Side-chain substitutions in a nanobody against a nucleotidyl transferase domain protein

The target was a polymerase nucleotidyl transferase domain-containing protein from unclassified Elusimicrobiota.

Target sequence: MSKKEILKTKQIIQKLFLSKNLRLDNIVIYGSSIKKLQNPDSDIDIMVISKDLRNKDIFEKIQLTRGIHRELVRQIKKPIDILYYSDKEWNNNSSLIVNIAKNEGFSLLK

Starting nanobody, numbered sequentially along the chain: QVQLVETGGGLVQPGGSLRLSCTASGFTFIYNYLTWYRQAPGKQRELVAVIMGRRGRKNYTDSVRGRFTISRDNTKNMVYLQMNSLKPEDTAVYYCNVDGADSWGQGTQVTVSS

Folding the sequences together gives this model.
Amino acid sequence: MSKKEILKTKQIIQKLFLSKNLRLDNIVIYGSSIKKLQNPDSDIDIMVISKDLRNKDIFEKIQLTRGIHRELVRQIKKPIDILYYSDKEWNNNSSLIVNIAKNEGFSLLK
Amino acid sequence: QVQLVETGGGLVQPGGSLRLSCTASGFTFIYNYLTWYRQAPGKQRELVAVIMGRRGRKNYTDSVRGRFTISRDNTKNMVYLQMNSLKPEDTAVYYCNVDGADSWGQGTQVTVSS
């Protein structure tokens, strides 16, 4: 990902979370798109953390965040993969994918 | 302008199988999140399955996990729902959609007779 794509991704997610009245705790970019630029067709892997996703199943998360993925694809014009986690899921989850994001990911928020 | 056309519904016995199809247009098909919902009479529309982005990660509601499989054919702009081991409680109108779209197709009726 270029610096321009990273900034645009951050801006879109921040804007849409604000418009949906959702708190945004973190945005983490991870996977090969950051570390290797050899495959331009690599997916951009994003993990978004929000307290407002506590106790939400995938159905509820999809409805709360509807349109964010579509807007990112429209503006970035690359394949994008987003996982939505609550802060509790992020802090307490020992899954492989969360550990990859914690250990190798790049936070877009301080 | 997202356009969605669902087909493949029908009447089937419990334990039977059906394959639903959805033709989708008006967006970059391979990049988007594609969903199947269902709505039983007198109930709210519920999410059944999702296939996410180009990588095609899949998720299912618990009631269909292990019995239903979402898939897609990017060359035909089609998304599918393979429904196996059908139960009477699977009786509903099934709808496909794309993340962020405000419109729905007509759906396709699935009836599982006891």

All structures and binding outcomes here were predicted from computer-built models, and none was measured.

1. With p.Ala101Ser in CDR3, predicted affinity rose, and this mutant became the working design. Serine kept alanine's backbone hydrogen bond to target Arg66, while binder Asp99 stopped resting against that arginine. The added hydroxyl suited a polar loop in principle, but the contacts did not explain the gain.

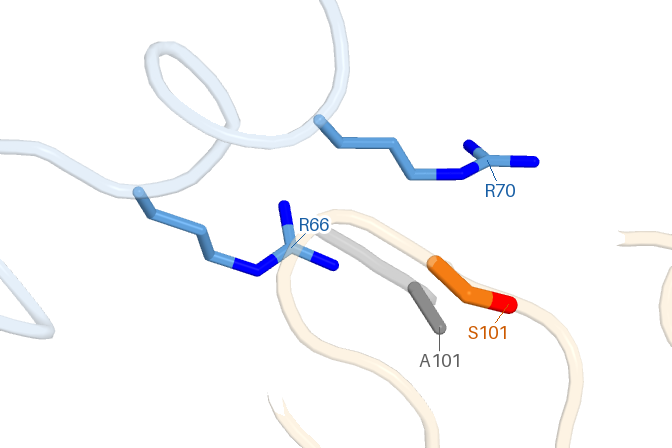
Substitution p.Ala101Ser near target Arg66 and Arg70, with the old side chain gray, the new one orange and target residues blue. Here and below, any dashes link polar atoms that lie close in one sampled model; a bond that most other predictions lack is treated as absent in the text.

2. The CDR2 pair p.Arg54Asn/p.Arg55Tyr was predicted to bind far worse, and no reliable binding arrangement emerged. Binder Arg54 had formed a salt bridge with target Asp43, and binder Arg55 with target Asp43, Asp45 and Asp81. Removing both positive charges from this acidic patch probably cost the nanobody an anchor.

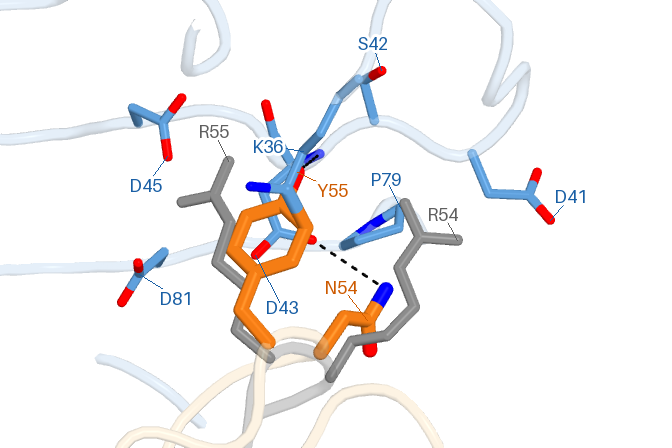
Substitutions p.Arg54Asn/p.Arg55Tyr near target Asp43, Asp45 and Asp81.

3. Combining p.Arg54Asn/p.Asp102Glu made predicted affinity fall steeply, and the nanobody could not be placed with confidence. The original residues had formed salt bridges with target Asp43 and Arg66, respectively. Glutamate preserved the charge at CDR3 position 102 but lengthened the side chain, and either substitution could have been responsible.

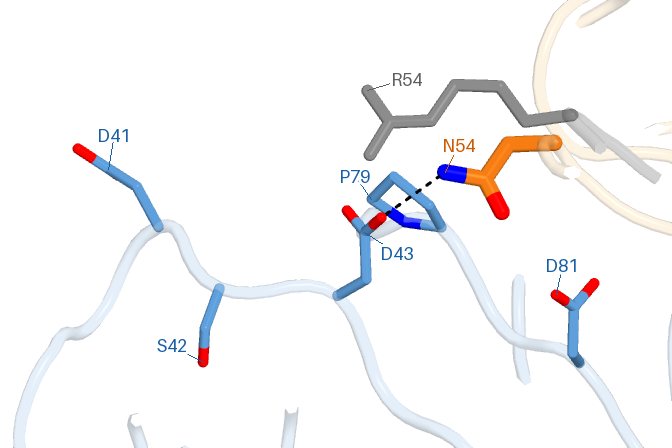
Substitution p.Arg54Asn near target Asp41, Asp43 and Pro79.

4. On its own, p.Arg54Ser made the modelled interface deteriorate. Serine still lay against target Pro79, but it replaced the salt bridge to target Asp43 with a hydrogen bond and lost the bond to the target's Asp41 backbone. A short, neutral side chain apparently could not match arginine's reach and charge.

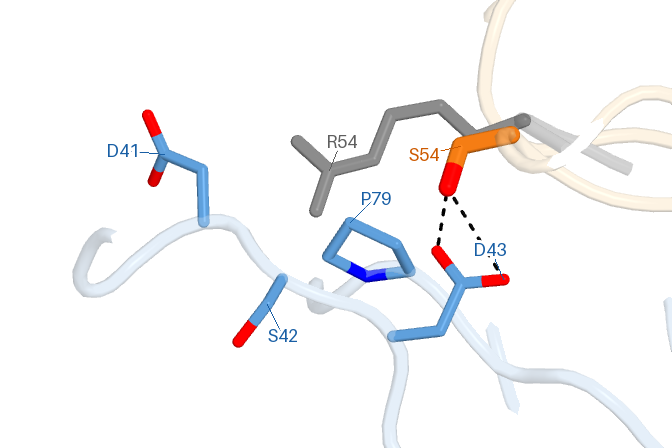
Substitution p.Arg54Ser beside target Asp41, Asp43 and Pro79.

5. Mutant p.Arg57Trp/p.Asp99Glu was predicted to bind better and became the working design. In CDR2, tryptophan exchanged a salt bridge with target Asp81 for packing against Leu83 on the same target strand. In CDR3, glutamate retained the hydrogen bond to the backbone of target Gly67. Binder Tyr33 gained packing with target Ile82, while binder Arg55 let go of target Asp43. Extra hydrophobic contact may have helped, but neither substitution was tested alone.

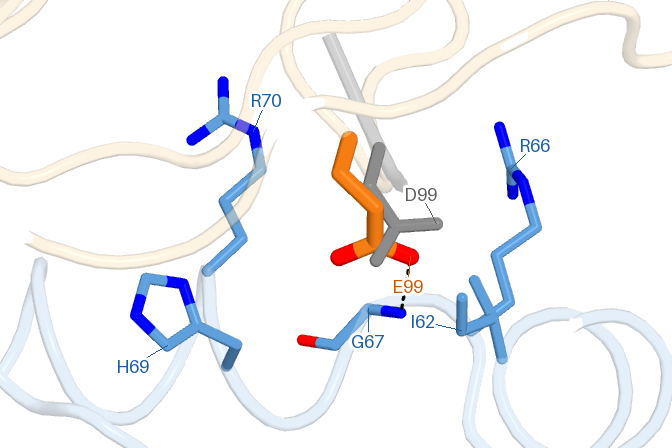
Substitution p.Asp99Glu near target Arg66, Gly67 and His69.

6. The modelled interface improved with p.Tyr31Leu/p.Asn32Tyr in CDR1, and both substitutions were carried forward. Leucine covered the same target residues as the old tyrosine: Val73, Lys77, Lys78 and Pro79. At position 32, asparagine had only grazed the target helix, whereas tyrosine lay against its Arg70 and Val73. That fuller contact was a plausible, though unisolated, source of the gain.

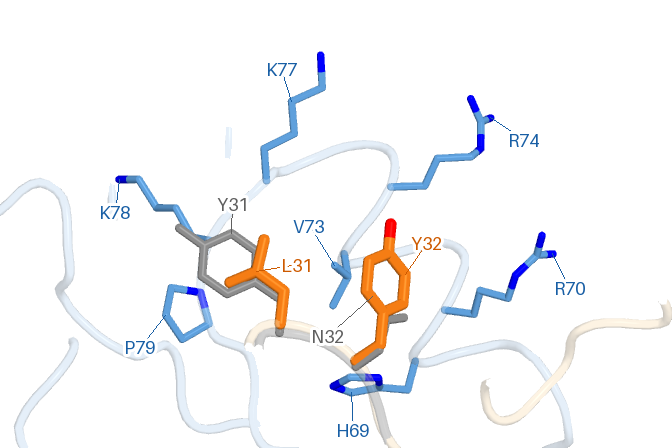
Substitutions p.Tyr31Leu/p.Asn32Tyr facing target Arg70, Val73, Lys77, Lys78 and Pro79.

7. Predicted affinity fell sharply with p.Leu31Val. Valine still met target Val73 and Pro79 but no longer reached target Lys77 and Lys78, and framework Leu47 lost target Gln63. Lysine stems offer nonpolar surface, so the result suggested that position 31 needed length as well as hydrophobicity.

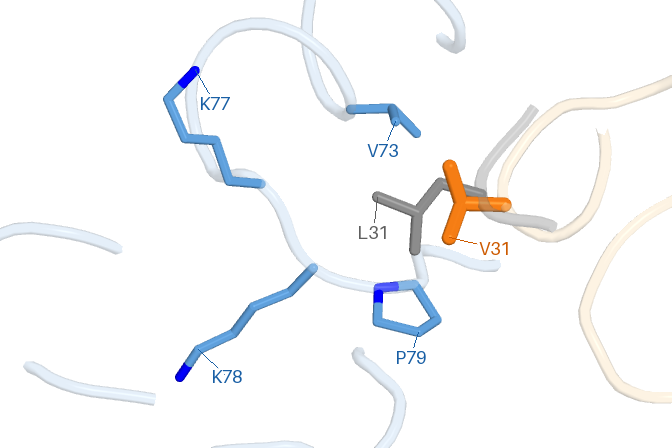
Substitution p.Leu31Val opposite target Val73, Lys77, Lys78 and Pro79.

8. For p.Arg54Glu/p.Trp57Arg, predicted affinity fell. In the working design, binder Arg54 had come to form salt bridges with target Asp43, Asp45 and Asp81. Glutamate held no stable contact, as expected of a negative charge facing acids. The restored Arg57 traded target Leu83 for a salt bridge with target Asp81, which apparently did not compensate.

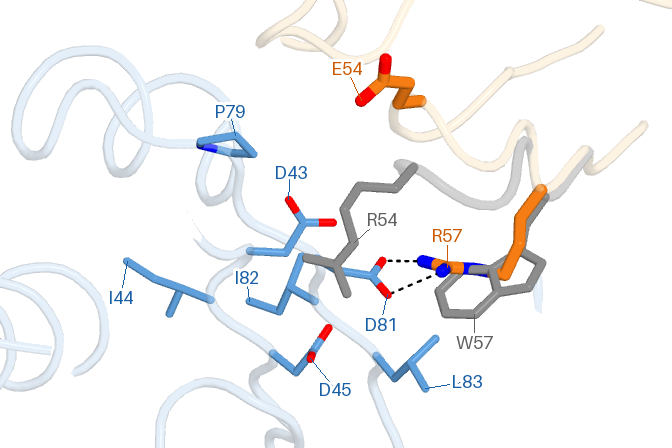
Substitutions p.Arg54Glu/p.Trp57Arg near target Asp43, Asp45, Asp81 and Leu83.

9. The modelled interface deteriorated severely with p.Tyr32His/p.Asp102Arg, leaving no dependable pose. Binder Tyr32 had rested on target Arg70 and Val73, and binder Asp102 had paired with target Arg66. A smaller ring and repulsion between arginines could both have contributed.

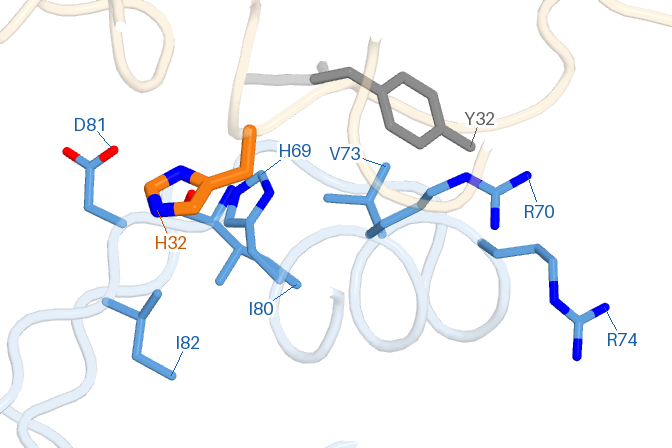
Substitution p.Tyr32His laid onto the earlier design's pose, near target Arg70 and Val73.

10. Mutant p.Arg55Asn/p.Gly100Trp was predicted to bind much worse. Asparagine hydrogen-bonded to target Asp81 but gave up arginine's salt bridges with target Asp45 and Asp81. In CDR3, tryptophan leaned on target Arg70, which glycine had only brushed, while binder Leu31 lost target Lys77 and Lys78. Lost charge, added bulk or both may have outweighed the new packing.

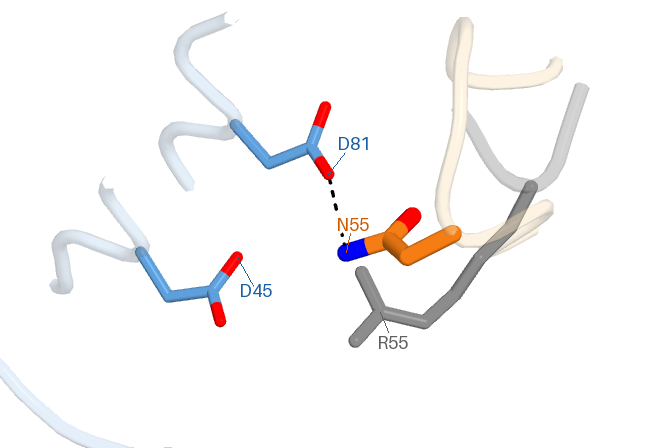
Substitution p.Arg55Asn beside target Asp45 and Asp81.

11. A large fall in predicted affinity followed p.Leu31Glu/p.Arg55Lys. Glutamate made only glancing contact with the target and did not pair with its nearby lysines, suggesting that this patch favored nonpolar packing over opposite charge. Binder Lys55 formed salt bridges with target Asp43, Asp45 and Asp81, but binder Arg54 lost its own to the latter two.

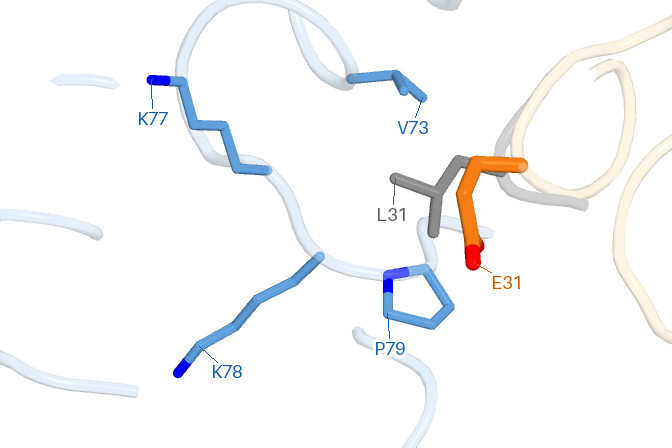
Substitution p.Leu31Glu opposite target Val73, Lys77, Lys78 and Pro79.

12. With p.Leu31Asp/p.Tyr33His, the modelled interface deteriorated greatly. Aspartate, like glutamate, merely skimmed the patch that leucine had covered. Histidine stayed against target His69 but lost tyrosine's packing and backbone hydrogen bond with target Ile82, probably because it was too short. Both CDR1 positions thus gave up contact.

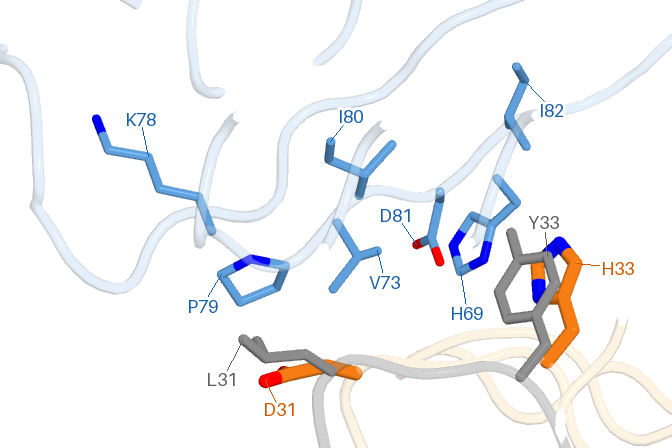
Substitutions p.Leu31Asp/p.Tyr33His near target His69, Val73, Pro79 and Ile82.

13. Predicted affinity fell a long way with p.Tyr32Trp/p.Asn59Leu. Tryptophan kept target Arg70 and Val73 and added target Arg74. In CDR2, leucine kept target Ile58 but exchanged target Phe59 for Ile62. Binder Arg54 lost its backbone hydrogen bond to target Asp81, yet the contacts did not readily account for so large a loss.

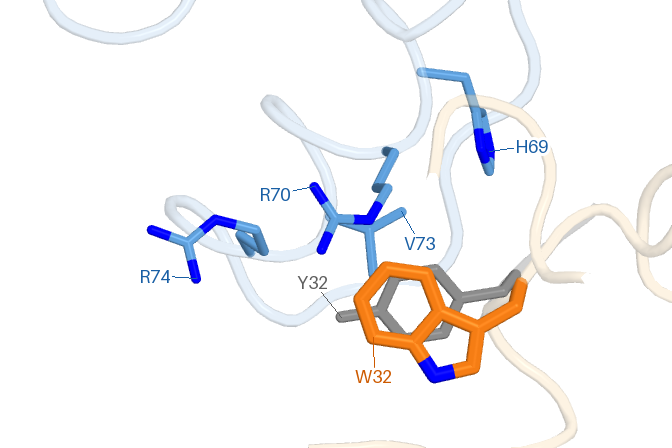
Substitution p.Tyr32Trp against target Arg70, Val73 and Arg74.

14. The pair p.Phe29Val/p.Arg55Lys was predicted to bind far worse. Lysine again reached the target's acidic patch, and neither residue at CDR1 position 29 touched the target consistently. However, binder Leu31 lost target Val73, Lys77 and Lys78. Phe29 may have supported the loop from within, although Lys55, present in mutant 11 too, could not be excluded as the cause.

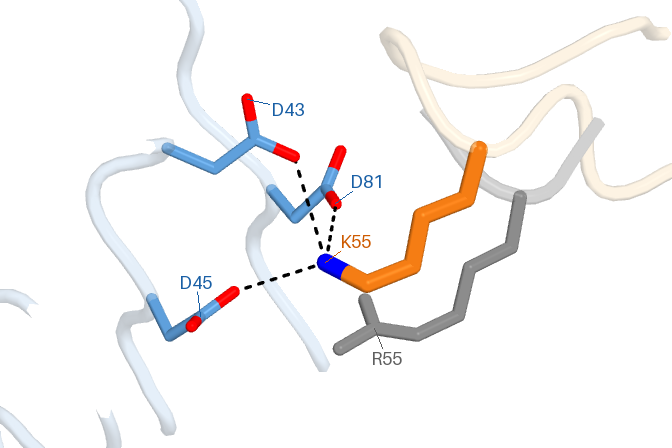
Substitution p.Arg55Lys among target Asp43, Asp45 and Asp81.

15. The single substitution p.Asp102Gln made the modelled interface deteriorate sharply. The salt bridge to target Arg66 gave way to marginal contact, and binder Arg54 lost its backbone hydrogen bond to target Asp81. Together with mutants 3 and 9, this suggested a need for a short, negatively charged side chain at position 102.

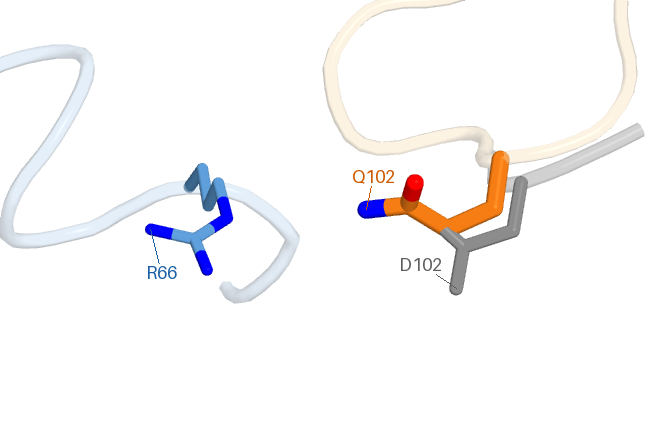
Substitution p.Asp102Gln beside target Arg66.

16. Mutant p.Tyr33Lys/p.Asn59Glu was predicted to bind worse. Glutamate preserved asparagine's packing against target Ile58 and Phe59, although it put a charge beside hydrophobic residues. Lysine, like histidine earlier, retained target His69 but lost both packing and hydrogen bonding with target Ile82. Tyrosine's ring and hydroxyl seemed better suited to spanning the target's helix and strand.

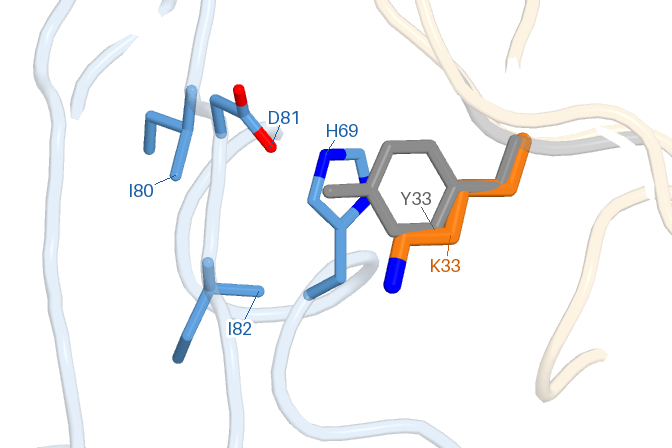
Substitution p.Tyr33Lys near target His69 and Ile82.

17. With p.Val98Trp/p.Gly100Tyr in CDR3, predicted affinity fell heavily. Tryptophan largely lost valine's contact with target Arg70, while tyrosine gained packing on target Ile62 and a backbone hydrogen bond to target Arg66. In CDR1, binder Leu31, Tyr32 and Tyr33 lost packing with target Lys77, Arg70 and Ile82, respectively. The large rings may have shifted the nanobody at the expense of established contacts.

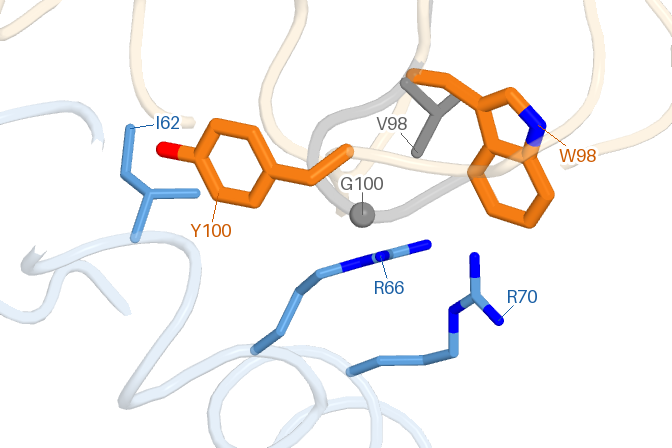
Substitutions p.Val98Trp/p.Gly100Tyr near target Ile62, Arg66 and Arg70, with the old binder laid onto the new pose.

18. Restoring two starting residues with p.Leu31Tyr/p.Trp57Arg left predicted affinity about the same, and the working design was retained. Tyrosine covered the same patch as leucine. Arginine traded target Leu83 for a salt bridge with target Asp81 and a hydrogen bond to the target's Ile82 backbone, while binder Arg54 lost some contacts. Unless opposing effects cancelled, both positions tolerated either residue, which pointed to Glu54 as the likelier liability in mutant 8.

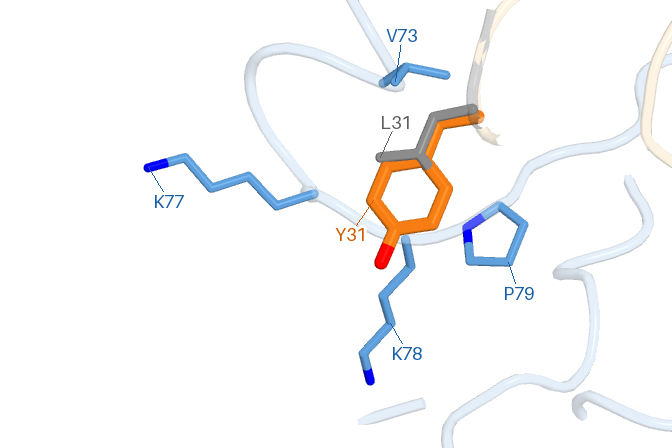
Substitution p.Leu31Tyr opposite target Val73, Lys77, Lys78 and Pro79.

The best design overall was mutant 6, carrying p.Tyr31Leu/p.Asn32Tyr/p.Arg57Trp/p.Asp99Glu/p.Ala101Ser. It was predicted to bind far better than the starting nanobody, and its interface was modelled with confidence.

Final sequence: QVQLVETGGGLVQPGGSLRLSCTASGFTFILYYLTWYRQAPGKQRELVAVIMGRRGWKNYTDSVRGRFTISRDNTKNMVYLQMNSLKPEDTAVYYCNVEGSDSWGQGTQVTVSS

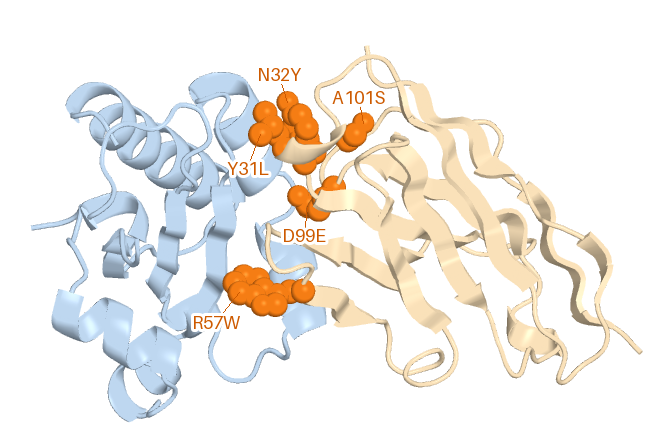
The whole final complex, with the target pale blue, the binder pale orange and side chains that differ from the start as orange spheres.

For this target, the predictions favored charge pairing at two sites: arginines at binder positions 54 and 55 facing target Asp43, Asp45 and Asp81, and aspartate at binder position 102 facing target Arg66. In CDR1, they favored leucine or tyrosine at 31 to span target Val73, Lys77, Lys78 and Pro79, tyrosine at 32 against target Arg70 and Val73, and tyrosine at 33 to link target His69 with Ile82. Binder position 57 appeared to accept tryptophan on target Leu83 or arginine on target Asp81. Serine was preferred to alanine at binder position 101, and Glu99 belonged to a favorable pair.

The predictions argued against shortening binder residue 31 to valine or removing the charge at 54 or 102. With less certainty, because the substitutions came in pairs, they also disfavored acids at 31, large rings at 98 and 100, and replacing binder Phe29, Tyr32, Tyr33, Arg55 or Asn59.